Interviewer: The site on the curli assembly protein CsgC from Siccibacter turicensis is mostly strands, with backbone groups available for hydrogen bonding and hydrophobic side chains set among arginines and glutamines. How does a minibinder satisfy both kinds of chemistry?

The target sequence is: MPGWMLLAALASQISFHASQQGTAYILRPEVVVARNCRCGVMLEVIRHGQGGEIHSRQQRQLLLYAQRPQTLAQLRLTLEAHDDARVIVTVSDGESINIINEWRPTRPDGSAPARDKL

The starting binder, of 72 residues, is: MARLELASEGGFESPFLELDADSDTPTMPVRVYGVDSVRERSTREGNTYRLVVEAERDGETERFETTIRLNR

Co-folded model of the target and the binder:
């Protein structure tokens, strides 16, 4: 009974649906929650580029329904060759739902962004 | 020039965040729609620019904020 009882109930998760048009990355962050929640959703975008740094943050409350995918945003990131970006999504109800995920661009050859570690 | 476009359900759209190569003052158009009220504040300290937009819809507050730091 225990194992099959949870077959239809997936853990809460955040997914990034990403595609690339030339130098632009199109992202649709998506959340699926395991149960109904009134959740706080934080969307952060951090971009490091030649001219400087951008850090954008959007915070809102959403009513999310169990097992129903919800698109949180559509983002368009245009990155030059040495630019880097991170997109971070946090979804929490302050109780049992507390999830976070991060997206970073994949360069054409599949390597990490050119941002150095040292 | 680097661009960041955000589109989300529920009240905010910023079609572009731009750093103009010939200007130290970034341009950041933020469109806010479908809301009962909106407050906007921007500040500048040296090479750091901040924008905060708060909107209310149906008793809920949504907050968008952006910080831009120029390398020059």
């Amino acid at each position: 009974m225990p194992g099959w009882m949870l077959l239809a109930a997936l853990a809460s998760q955040i997914s990034f649906h990403a595609s690339q048009q030339g130098t632009a990355y199109i992202l649709r962050p998506e959340v699926v929650v395991a149960r109904n929640c009134r959740c706080g959703v934080m969307l952060e975008v951090i971009r490091h580029g030649q001219g400087g740094e951008i850090h954008s943050r959007q915070q809102r409350q959403l009513l999310l329904y169990a097992q129903r995918p919800q698109t949180l945003a559509q983002l368009r990131l245009t990155l030059e060759a040495h630019d880097d970006a991170r997109v971070i999504v946090t979804v929490s109800d302050g109780e049992s739902i507390n999830i976070i995920n991060e997206w970073r661009p994949t360069r054409p050859d599949g390597s990490a962004p050119a941002r150095d570690k040292l | 020039m680097a661009r960041l476009e955000l589109a989300s359900e529920g009240g905010f759209e910023s079609p572009f965040l731009e750093l103009d190569a010939d200007s130290d003052t970034p341009t950041m158009p933020v469109r806010v729609y479908g809301v009962d009220s909106v407050r906007e504040r921007s500040t500048r300290e040296g090479n750091t620019y901040r924008l905060v937009v708060e909107a209310e819809r149906d008793g809920e507050t949504e907050r968008f904020e952006t910080t831009i730091r120029l390398n020059r």

Designer: It begins by pairing its first and sixth strands with target strands, backbone to backbone. All structures here, and all verdicts on whether binding rises, falls or holds, are computed rather than measured. Each candidate makes substitutions in the best binder so far, the template, and is compared with it.

Interviewer: Take E5R/S42L. In the binder's first strand, E5 pairs with and rests against target R76, while S42 has no lasting target contact.

Designer: Predicted binding is weaker. R5 only grazes the target, and binder R3 loses its backbone bond to target T78. Arginine may sit poorly opposite R76, but S42L could also contribute.

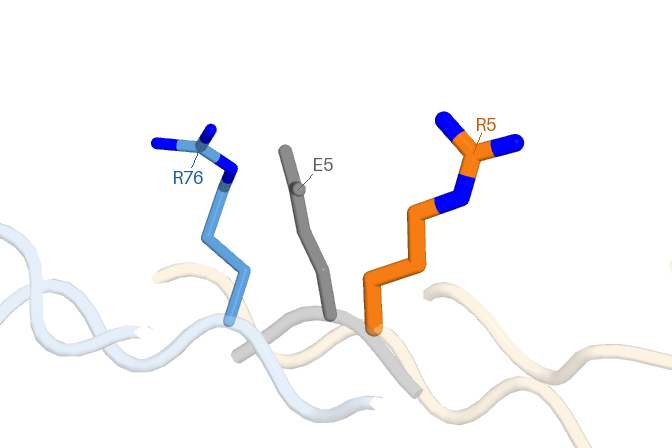
E5R is shown near target R76, with the old side chain gray, the new one orange and the target's residues blue. Dashes in these pictures mark polar contacts in a single prediction; the text follows the consensus of the predictions, so the two can differ.

Interviewer: What about E5R/L6V? Next to E5, binder L6 lies against target L75.

Designer: This is a poorer predicted binder. R5 keeps the backbone bond to R76 but not the packing, and V6 still reaches L75. Like charges or valine's smaller bulk could be responsible.

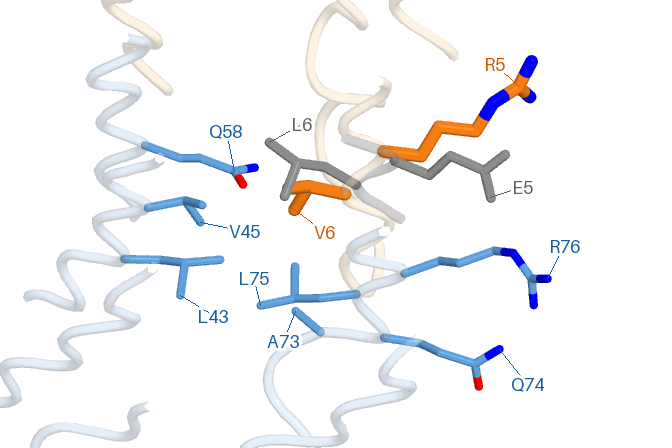
L6V and E5R are shown with target V45, L75 and R76.

Interviewer: And M1R/R3L/T67L? M1 brushes target E80, while R3 and T67 pair with the backbones of target T78 and H55.

Designer: The candidate is less likely to bind, by the model. L67 keeps its pairing, but the binder shifts, R1 and L3 hold no contacts, and binder L4 leaves target V45 and L77. The first strand seems to loosen.

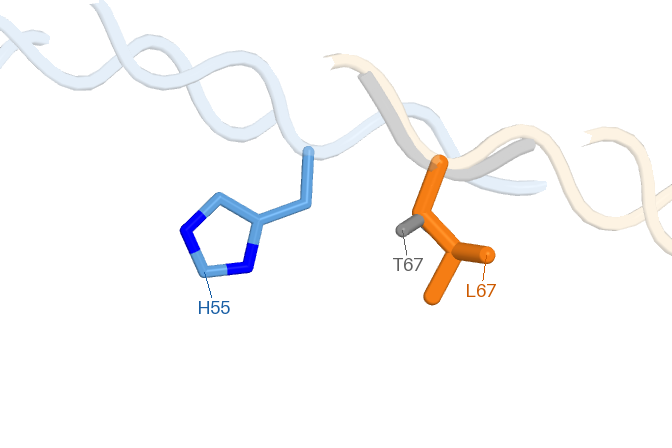
T67L is shown beside target H55.

Interviewer: How about E9W/E65Y/R69Y? E9 hydrogen-bonds to target R60 and Q70. E65 and R69 pair with target R57 and E53, and E65 adds a salt bridge to its partner.

Designer: It is inferior by the score. W9 meets target V41, Q58 and R60, and Y69 lies along E53 and H55. However, salt bridges to target R57 and R38 disappear, as does a backbone bond to Q59. These losses may outweigh the aromatic contacts and a new bridge to R60.

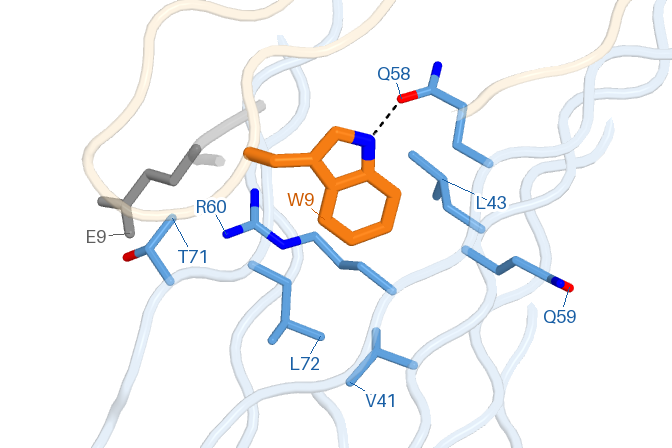
E9W is shown among target V41, Q58 and R60.

Interviewer: E9R/R63A changes E9 again, along with R63, which pairs with target Q59. What happens?

Designer: The modelled interaction gets weaker. A63 stays paired, but R9 finds no stable partner, the binder moves, and its first strand loses bonds to target R76 and T78. Repulsion between R9 and target R60 is one possible cause.

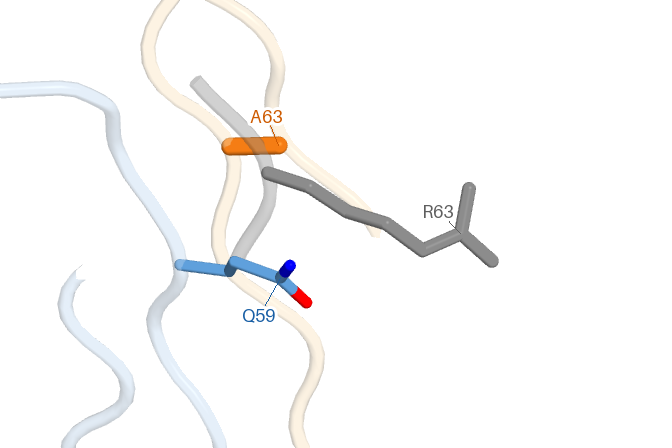
R63A is shown beside target Q59.

Interviewer: Consider A7E/L17N/L70Y. A7 pairs with target Q74, L17 touches target I54, and L70 skims target G51 and G52.

Designer: Predicted binding weakens. E7 and N17 both lose those contacts, while Y70 remains marginal. Giving up a backbone bond and a hydrophobic contact together probably accounts for it.

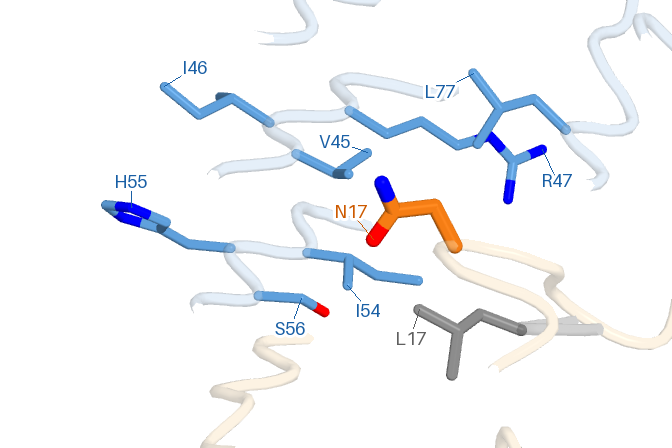
L17N is shown near target V45, I54 and L77, with the old binder laid onto the new pose.

Interviewer: What of A7E/R63K, at the positions pairing with target Q74 and Q59?

Designer: It is far less likely to bind, by the model, which cannot place it reliably. Both candidates with A7E fare poorly, casting suspicion on that glutamate, but there are no trustworthy contacts to explain this drop.

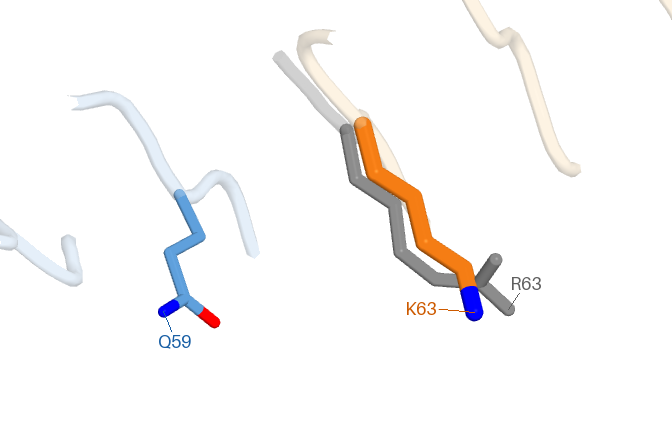
R63K is shown with target Q59.

Interviewer: And A7F/G10L/E13L? A7 has its bond to target Q74, while G10 in a loop and E13 in the second strand have no regular partners.

Designer: Predicted binding is much stronger, and this becomes the template. F7 keeps the bond and adds side-chain contact with Q74. L10 reaches target V41 and L72, and the backbones of L10 and L13 hydrogen-bond to target R60 and Q58. Covering hydrophobic surface while adding hydrogen bonds probably helps, though no one substitution can take the credit.

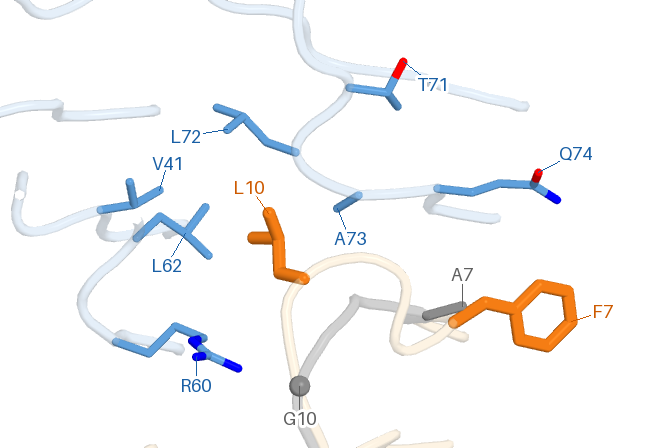
G10L and A7F are shown with target V41, R60, L72 and Q74, with the old binder laid onto the new pose.

Interviewer: On that template, what does P15H/N71T do? P15 rests on target Q58, and N71 pairs with target G51 and lies against G51 and G52.

Designer: It gives a poorer predicted binder. H15 hardly reaches Q58, T71 retains only the backbone bond, and binder F7 and F64 lose packing too. The fit seems less snug in several places.

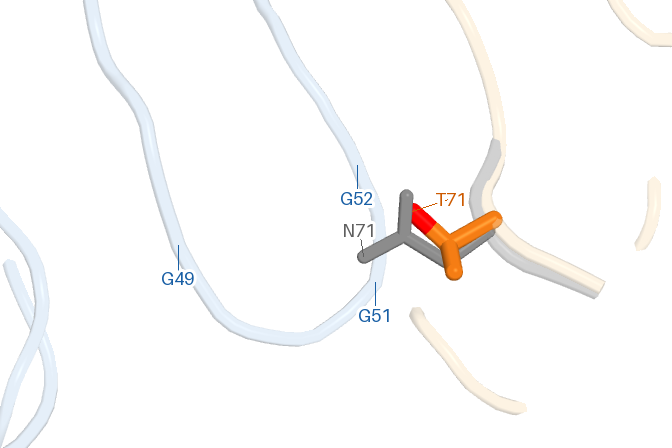
N71T is shown near target G49, G51 and G52.

Interviewer: How does E5R/P29R fare? E5 still pairs with target R76, and P29, in the third strand, has no persistent target contact.

Designer: The modelled interaction gets stronger, so both substitutions enter the template. R5 pairs with target T78, two residues along from R76, and binder L4 now meets target R47 and I54. This suggests that the strand has slipped into a new register, so the arginine no longer faces R76. The earlier E5R candidates differ in both template and accompanying substitution, so the roles of R5 and R29 remain unseparated.

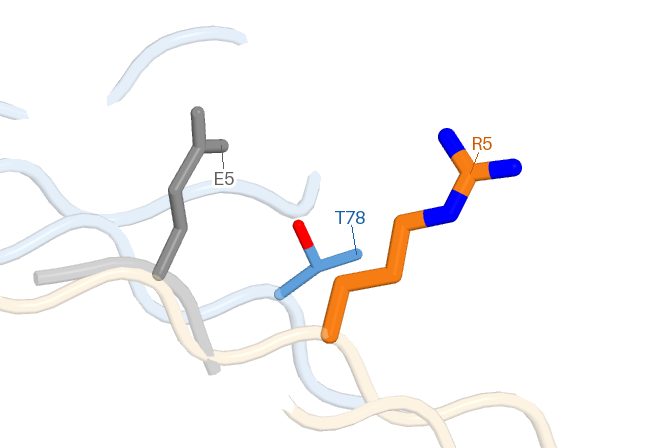
E5R is shown with target T78, with the old binder laid onto the new pose.

Interviewer: What about L4Q/T66L? L4 sits among target R47, I54 and L79, and T66 touches target S56.

Designer: That candidate is inferior by the score. Q4 hydrogen-bonds to R47 but gives up I54 and L79, while L66 still touches S56. Binder L6 and I68 also lose hydrophobic contacts. A polar bond seems a poor trade for that packing, although T66L may share the blame.

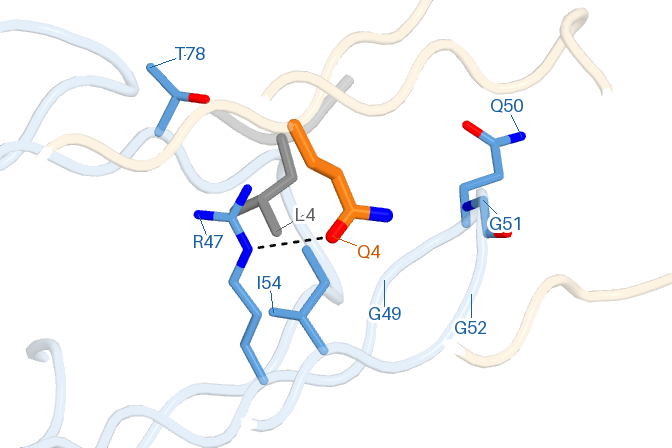
L4Q is shown among target R47, G49 and I54.

Interviewer: And F64D/T67S, in the sixth strand? F64 lies across target S56 and Q58, and T67 pairs with target H55.

Designer: Predicted binding is far weaker. D64 forms a salt bridge with target R60 and S67 stays paired, but the binder is displaced and its R5 loses the bond to target T78. The aromatic ring may brace the interface in a way that a small charged group cannot.

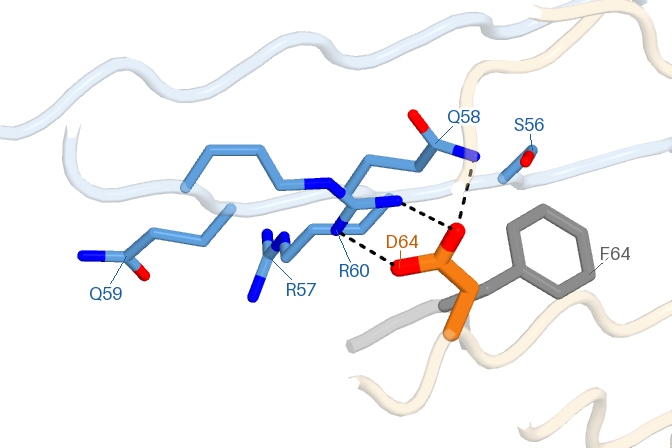
F64D is shown with target S56, Q58 and R60.

Interviewer: Take E62R/T66R. E62 hydrogen-bonds to target Q58 and contacts target R60, while T66 sits on target S56.

Designer: The result is a much poorer predicted binder. R66 reaches target I54 and hydrogen-bonds to S56, but R62 drops the Q58 bond and brings positive charge close to R60. Pairing with target T78 also goes. Repulsion plausibly contributes.

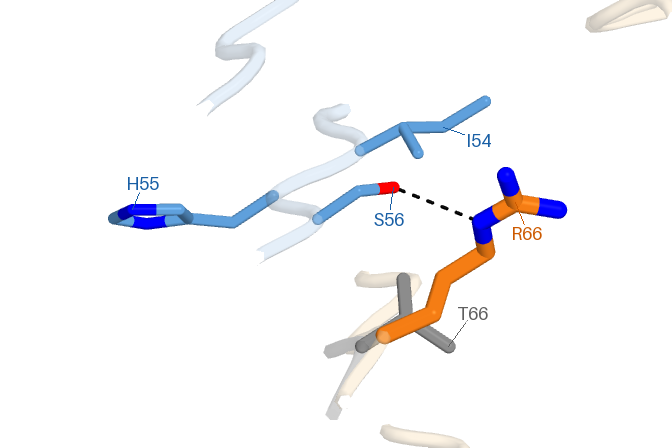
T66R is shown alongside target I54, H55 and S56.

Interviewer: What happens with L6M/R63E? L6 now contacts target V45 and L77, and R63 pairs with target Q59.

Designer: Binding is less likely, by the model. M6 keeps both contacts and adds target L75, and E63 adds a hydrogen bond to Q59. Binder F12 and N71 lose contacts elsewhere, but the local changes do not explain the decline.

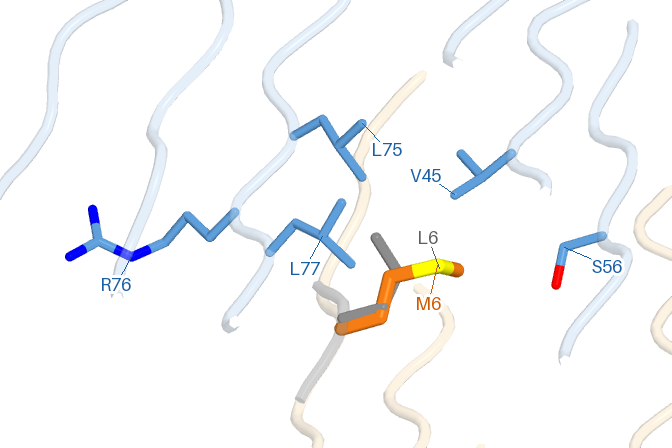
L6M is shown among target V45, L75 and L77.

Interviewer: And E62N/T66L, replacing the glutamate beside target Q58 and R60 and the threonine on target S56?

Designer: The modelled interaction gets much weaker. Both new residues keep those contacts, though binder F12 leaves target R60 and binder L19 leaves target G51 and G52. Losing negative charge near R60 may matter, as may losing threonine's hydroxyl and preference for strands. The contacts alone do not account for so large a drop.

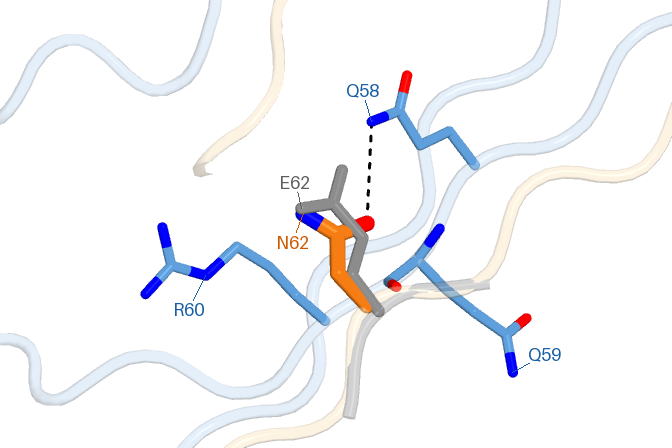
E62N is shown with target Q58, Q59 and R60.

Interviewer: How about L4F/F7N? L4 touches target R47, I54 and L79, and F7 now pairs with and leans on target R76.

Designer: This candidate is superior by the score and becomes the template. F4 keeps leucine's partners and adds target L77. N7 preserves the backbone bond without the packing, and binder R3 gains a salt bridge to target E80. The larger F4 probably fills the hydrophobic patch better, while position 7 apparently can do without a ring.

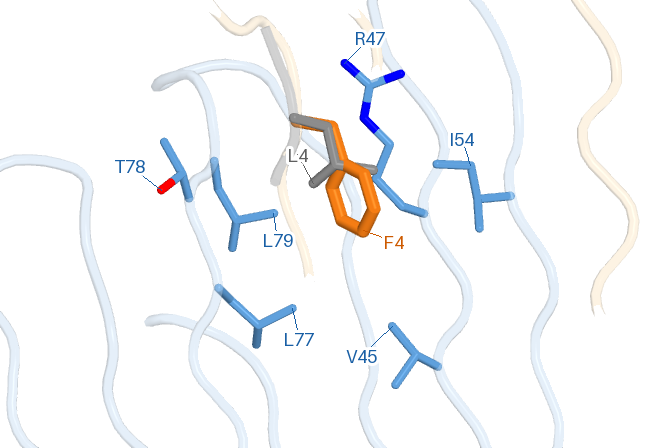
L4F is shown among target R47, I54, L77 and L79.

Interviewer: From there, what does L6T/F64L do? L6 contacts target V45, L75 and L77, and F64 covers target S56 and Q58.

Designer: Predicted binding is weaker. T6 hydrogen-bonds to the backbone of target R76 but abandons the hydrophobic cluster, and L64 keeps only Q58. Both smaller side chains probably leave useful surface uncovered.

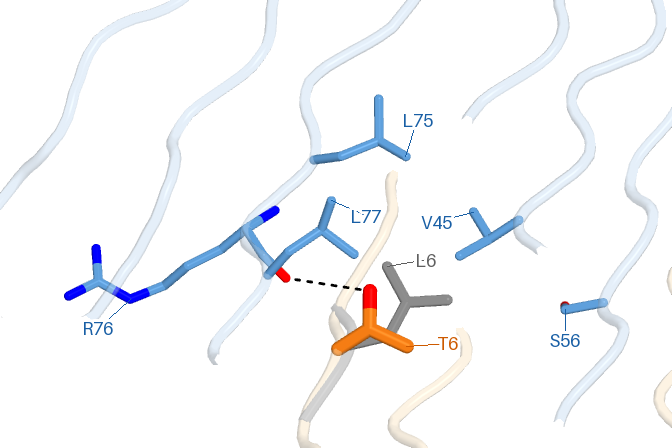
L6T is shown with target V45, L75, R76 and L77.

Interviewer: Consider R3N/T61Q/F64H. R3 bonds to target Q50 and E80, T61 grazes target Q59 through Q61, and F64 still spans target S56 and Q58.

Designer: It is far inferior by the score. N3 loses its partners, binder Q61 stays peripheral, and H64 touches only Q58. The binder shifts, and its first strand loses packing and the bond to target T78. Either R3N or F64H could plausibly start that movement.

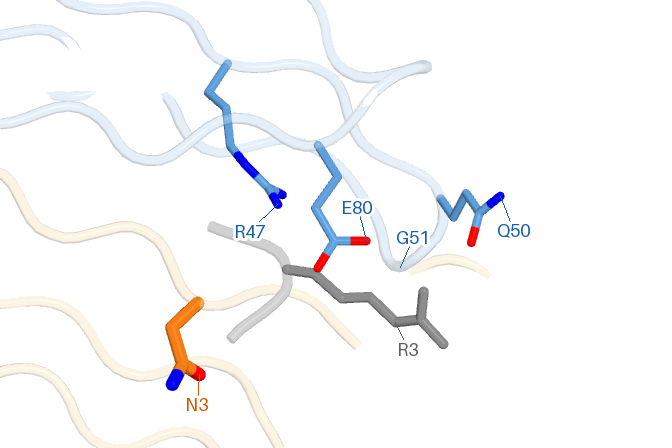
R3N is shown near target Q50 and E80.

Interviewer: And E65W/I68W/L70T? E65 pairs with target R57, I68 rests on target I54, and L70 brushes target G51 and G52.

Designer: By the model, this candidate is much less likely to bind, and no dependable arrangement of the complex emerges. The tryptophans might crowd the sixth strand, but that is conjecture without contacts to examine.

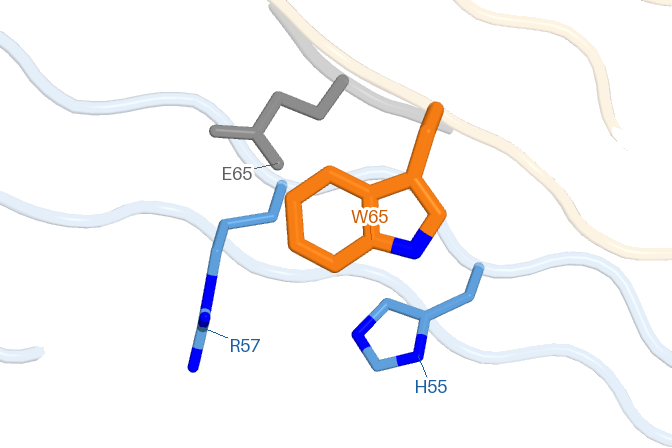
E65W is shown beside target H55 and R57.

Interviewer: Which design comes out best overall?

Designer: The template carrying L4F/E5R/A7N/G10L/E13L/P29R relative to the start. It is a far better predicted binder than the starting design, and its interface is modelled with confidence.

Its sequence is: MARFRLNSELGFLSPFLELDADSDTPTMRVRVYGVDSVRERSTREGNTYRLVVEAERDGETERFETTIRLNR

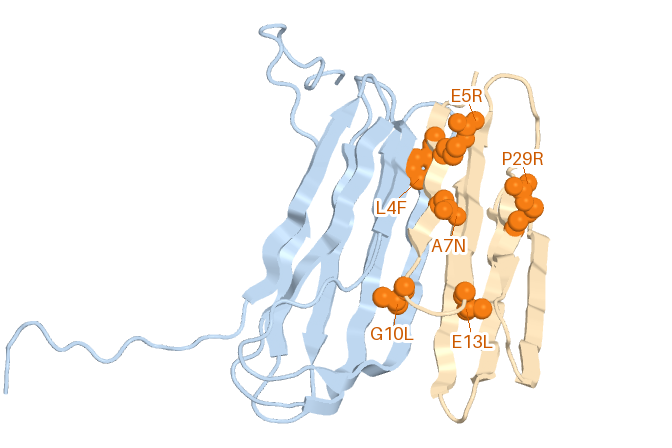
The whole final complex is shown with the target pale blue, the binder pale orange and the side chains that differ from the start as orange spheres.

Interviewer: So what does this target want from a binder?

Designer: The predictions favor two well-paired strands. Binder positions 5, 7 and 9 pair with target T78, R76 and Q74, while alternate positions from 63 to 71 follow target Q59 back to G51. These are backbone bonds, yet side-chain changes can disrupt them or alter their register, so a substitution such as E5R has to be judged in context.

They also favor large hydrophobic side chains at particular binder positions: phenylalanine at 4 against target I54, L77 and L79, leucine at 6 against V45, L75 and L77, and phenylalanine at 64 over S56 and Q58. Binder L10, L13 and P15 extend the interface around target Q58, and binder I68 covers target I54. Among polar contacts, they favor binder R3 by target E80, E62 by target Q58 and R60, and T66 by target S56.

The predictions argue against small or polar replacements at binder positions 4, 6 and 64, glutamate at 7, arginine at 9 or 62 near target R60, and loading the sixth strand with extra aromatics. Because the substitutions come in groups, each preference is an inference. A new local contact often comes with losses elsewhere, so the favored designs add packing while keeping both strands paired.